Designing a minibinder against a FemA/FemB family protein

The target is a peptidoglycan bridge formation glycyltransferase of the FemA/FemB family, from Clostridioides difficile.

Target sequence: ETVLELSKYKEDILANFKYSKRRDFKYSLKNNLTFKRLYSDEDIVCFFNLLSNCLDSKGAKVIHSVEELLEFKNNRLKDIVEFYAVYIDDIMICGSMVFNFQERVYHTQYLASNSTYNKYYPMIFLYYNLIKDALERNFKYLSFGISTLNRGKYLDEGLATFKEGFGSSAICNRTYYKNINK

Starting binder sequence: SIYERIEDIIEVFAEFYSVDLEDLDVRFTENDDSVRVTITAISESSGEEVQFSIILPFEEGETFDLN

Every structure here, and every gain, loss or tie, is a computational estimate rather than a measurement.

The first round tries D25Y/I54K/P57Y on the binder, and predicted affinity decreases sharply. The model cannot place the variant reliably. In the starting design, I54 on the third strand lies against target F101, H107 and S143, and P57 rests on target Y141. Burying a lysine's charge by those rings could be costly, though the other replacements may share the blame. The starting design remains the current lead.

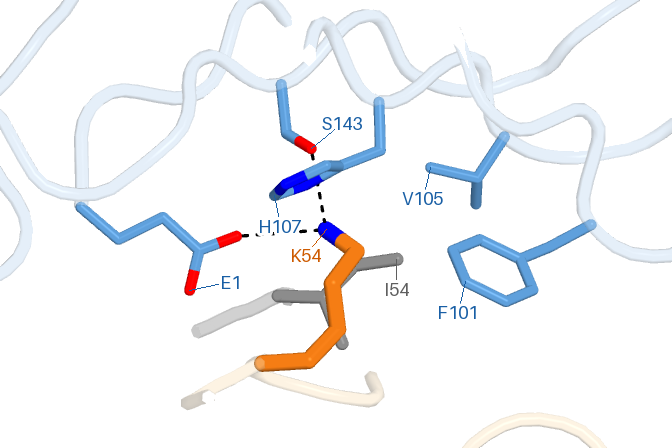
I54K beside target F101, H107 and S143, with the old side chain gray, the new one orange and target residues blue. In every panel, a dashed line is a polar contact in that particular model; the description keeps to bonds found in a majority of the models.

Next, I9Y/D25L comes out behind in the prediction and is dropped. On the binder's helix, tyrosine meets target F101 just as isoleucine did, while L25 makes no lasting contact. Binder F16 loses touch with target Q109, hinting that the larger ring disturbs the helix's fit.

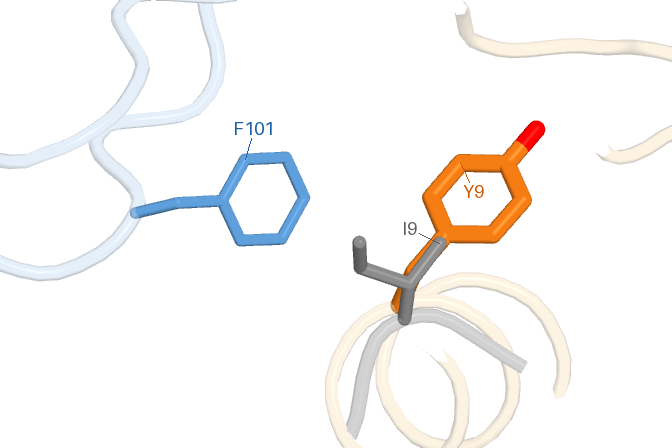
I9Y beside target F101.

F16R/P57T is far less likely to bind, by the model, which finds no dependable placement for it. In the current lead, F16 reaches from the helix into a largely hydrophobic pocket lined by target H64, F72, L77, M97, F99, Q109 and Y110. A charged arginine probably suits it poorly, though the loss of proline may also matter. Neither replacement is kept.

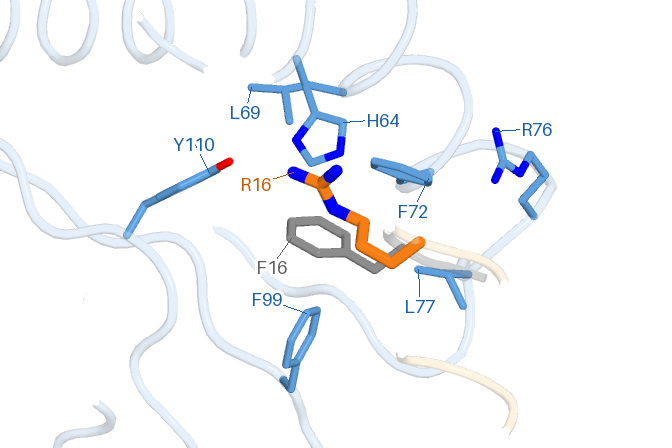
F16R laid onto the earlier design's pose, among target H64, F72, L77, F99 and Y110.

L21Y/R27L leaves the score about level, so the current lead stays. The loop tyrosine leans more fully on target I180, and leucine on the first strand touches target Y177 as arginine did, suggesting that this contact needs no charge.

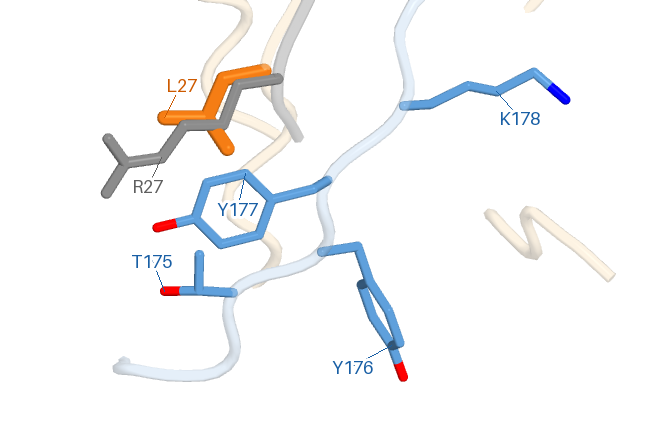
R27L near target Y176 and Y177.

I54V/I55L is computed to be favorable and becomes the current lead. The smaller valine keeps target F101 and H107 but gives up S143, and position 55 moves from target V3 to Y141. Binder R5 also leaves target R104 and hydrogen bonds to target Q102, so relief of charge repulsion may contribute.

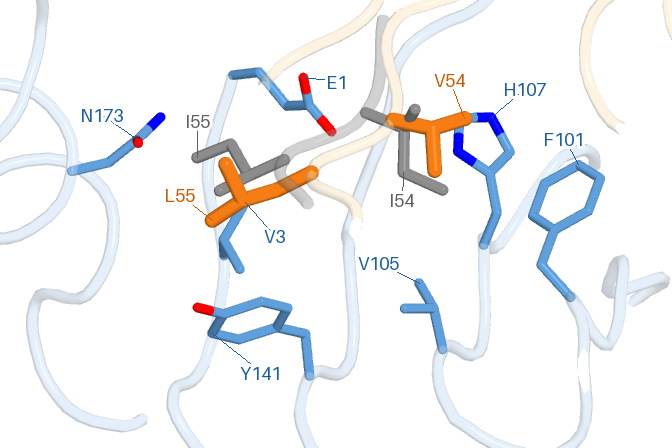
I54V and I55L with target V3, F101, H107 and Y141.

F16H/D32N/E59L is inferior by the score and is discarded. Histidine hydrogen bonds to target Q109 but no longer reaches the pocket's F72, L77 or M97. L59 still touches target R104, without glutamate's salt bridge, and N32 stays off the interface. Either the more polar ring or the missing charge could explain the decline.

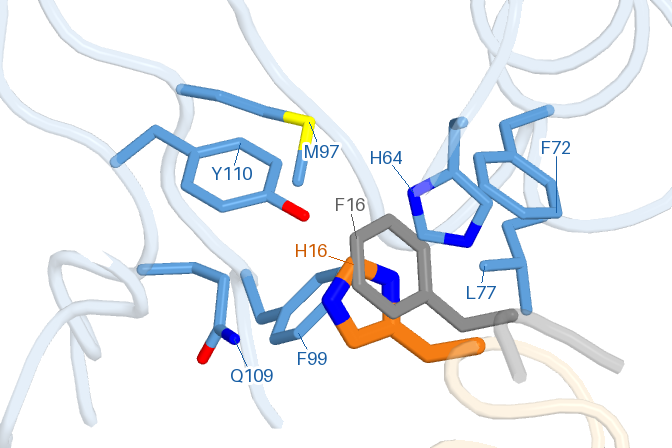
F16H among target H64, F72, L77, M97 and Q109.

With S45K/E49D/F52L/F58I, predicted affinity increases, and all four are carried forward. In a binder loop, S45 only grazed target I63, whereas the longer lysine reaches target H64 and forms a salt bridge with target E68. Position 52 keeps target F99 and trades F101 for H107, while 49 and 58 remain out of contact. The salt bridge is a plausible, unproven source of the gain.

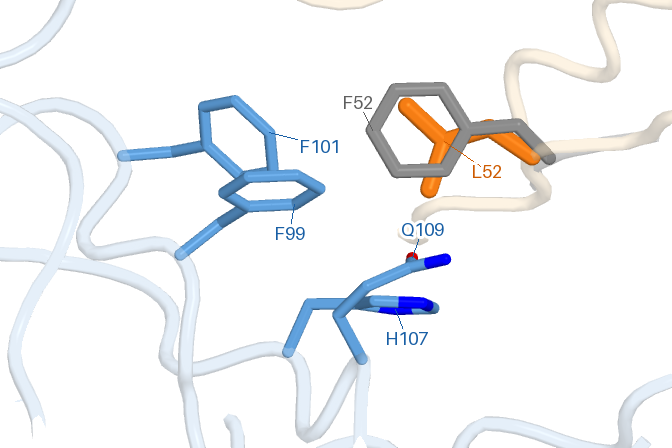
F52L beside target F99, F101 and H107.

D8L/D25Y/N31L/D33Y makes little difference to the prediction and is set aside. L8 settles against target I80 and Q102, and L31 against target C172, but the tyrosines merely brush target N179 and Y141. Extra hydrophobic surface at these edges seems to buy little.

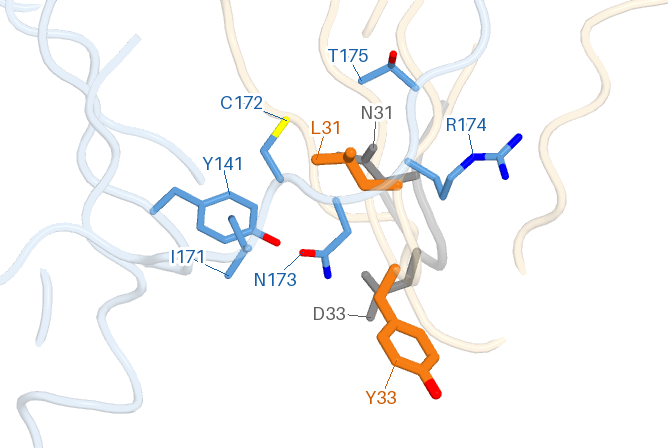
N31L and D33Y near target Y141 and C172.

R5Q/E48R is computed to be unfavorable, leaving the current lead in place. Glutamine stays against target Q102 but lacks the earlier backbone hydrogen bond. On the third strand, E48 formed a salt bridge with target R151, and arginine loses that contact altogether. Turning attraction into repulsion is a likely cost.

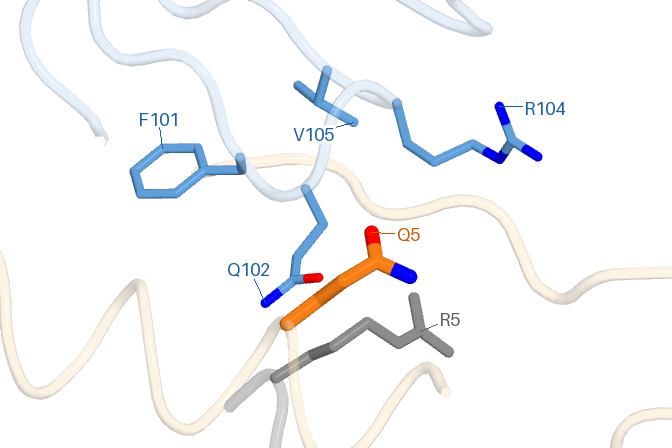
R5Q near target Q102 and R104.

The model rates I9V/V26I/L55M about even with the current lead, and it is not adopted. Valine still meets target F101, and methionine covers target V3 and Y141 as leucine did, so both sites appear to accept similar hydrophobic side chains. Position 26 loses only a faint touch on target I180.

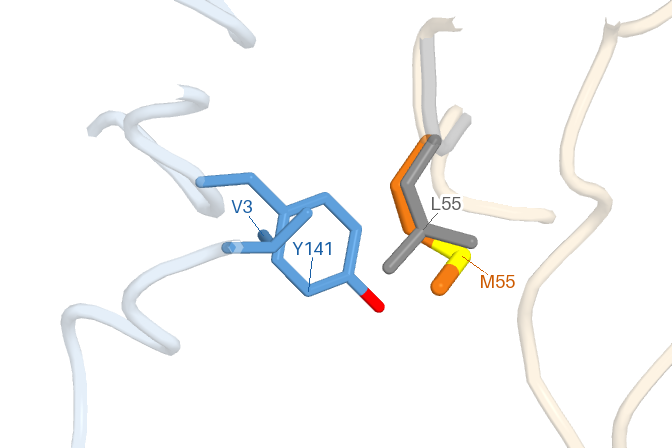
L55M beside target V3 and Y141.

Predicted affinity hardly moves with V12I/R36N, which is also passed over. The larger helix residue keeps target L77, I80 and F101 but loses F99. On the second strand, asparagine gives up arginine's salt bridge to target E1, suggesting that this pairing is dispensable.

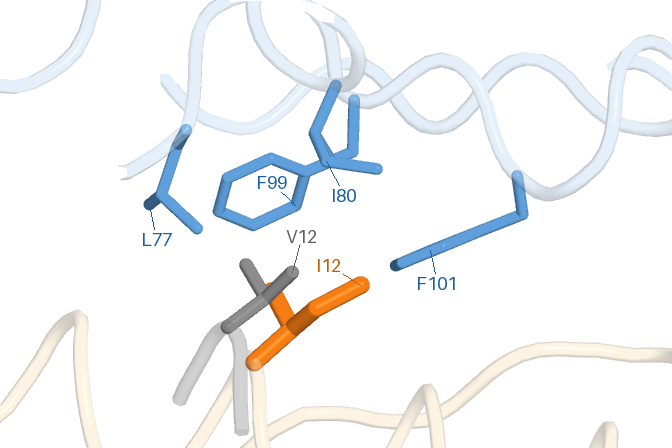
V12I among target L77, I80, F99 and F101.

Y17H/T29V/S46L falls behind in the prediction and is dropped. At the helix's end, Y17 lay against target I63 and hydrogen bonded to target Q109, while the shorter histidine scarcely reaches I63. V29 adds target N173 and L46 leans on I63, but these gains apparently do not offset the losses.

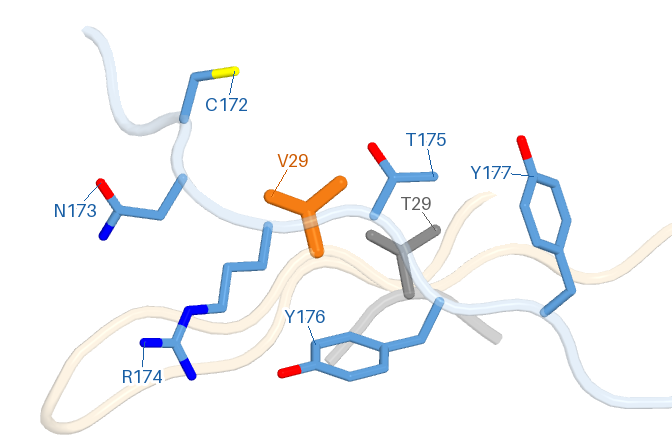
T29V beside target N173 and T175.

F16L/D32G/S53T/V54I is less likely to bind, by the model, so the current lead holds. Leucine keeps target H64, F99 and Q109 but loses F72, L77, M97 and Y110. T53 and I54 make closer contact with target E1 and H107, respectively, and G32 makes none. An underfilled pocket is a reasonable explanation.

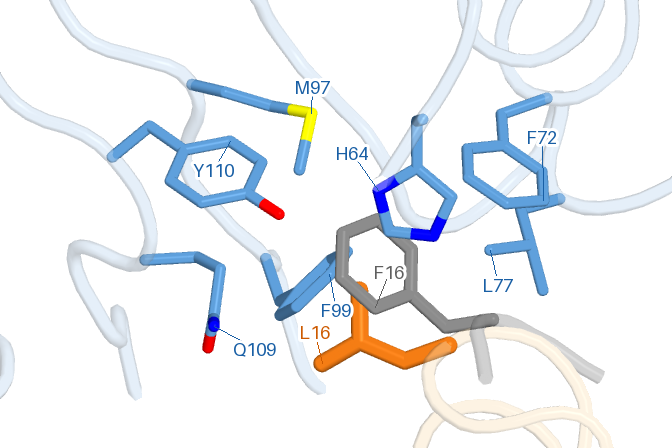
F16L with target H64, F72, M97, F99 and Y110.

For F16L/D33S/L55E, predicted affinity decreases, and nothing is retained. Leucine again misses target L77, M97 and Y110. S33 only skims target Y141, while E55 puts a charge among target V3, Y141 and I171. The recurring F16L is suspect, though it is never tested alone.

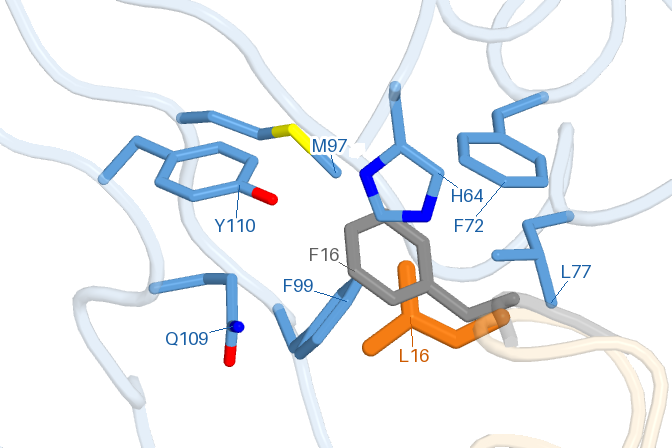
F16L among target F72, L77, M97, F99 and Y110.

R5A/V12A/Q51R is superior by the score and takes over as the current lead. A5 still touches target Q102, and A12 keeps target F99 and F101 while releasing L77 and I80. R51 just grazes target I146. Binder E4 and D8 gain contact with Q102, and D8 with I80, so smaller side chains may let the helix settle differently. The gain comes even though binder F16 loses target F72 and L77, and binder Y17 loses its hydrogen bond.

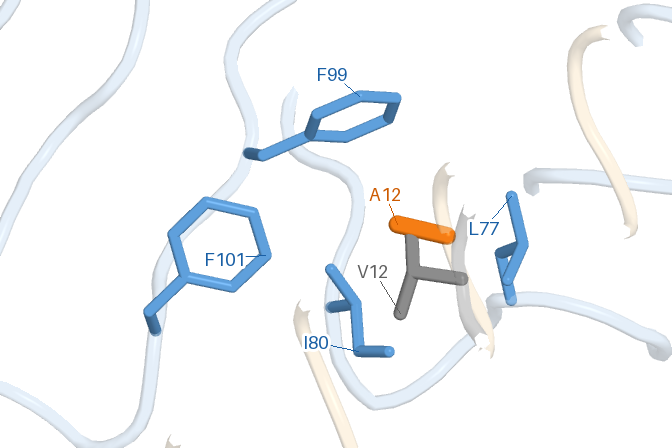
V12A near target L77, I80, F99 and F101.

I9V/E11K comes out ahead in the prediction, and both replacements are kept. V9 preserves the contact with target F101. Lysine lies on target L77 as glutamate did, but can also donate a hydrogen bond to the backbone of target R76. Elsewhere, binder S1 and I2 engage target R104, and binder R51 pairs with target E1. Since I9V earlier belonged to a neutral set, E11K is the likelier contributor, though it is not isolated.

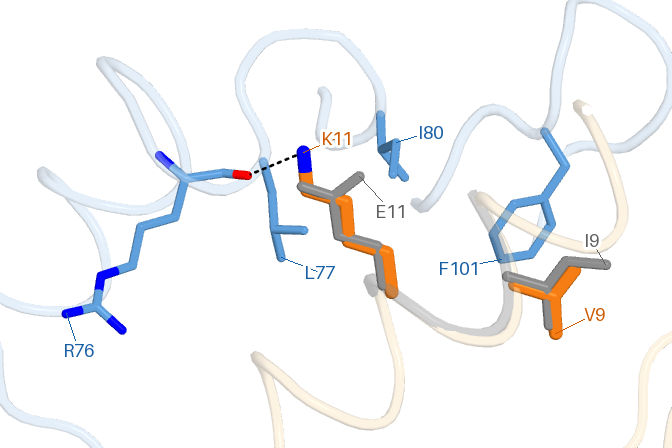
E11K and I9V beside target R76, L77 and F101.

This last design is the best overall, far superior to the start by the score, and its interface is modelled with confidence.

Final binder sequence: SIYEAIEDVIKAFAEFYSVDLEDLDVRFTENDDSVRVTITAISEKSGEDVRLSVLLPIEEGETFDLN

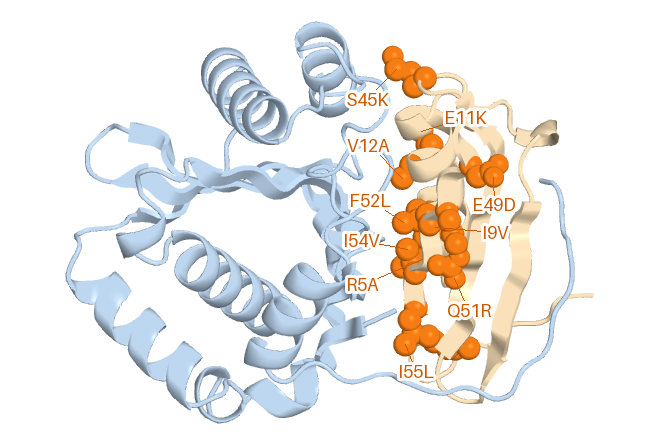
The final complex, with the target pale blue, the binder pale orange and side chains that differ from the start as orange spheres.

The predictions favor a binder whose helix and third strand cover the hydrophobic patch around target F99, F101 and H107. They favor phenylalanine at binder position 16, against target H64, M97, F99 and Y110, since every variant replacing it fares worse. Around it, the best design uses small or aliphatic side chains: alanine at 5 and 12, valine at 9 and 54, and leucine at 52 and 55. It also keeps Y17 against target I63 and P57 against target Y141.

At the rim, the predictions favor polar partners, with binder K45 meeting target E68, binder E15 pairing with target R76, and binder K11 reaching that arginine's backbone. They argue against charges at binder positions 16, 54 and 55, a bulky ring at 9, and a positive charge at 48 near target R151. Because all replacements come in groups, each of these preferences remains an inference.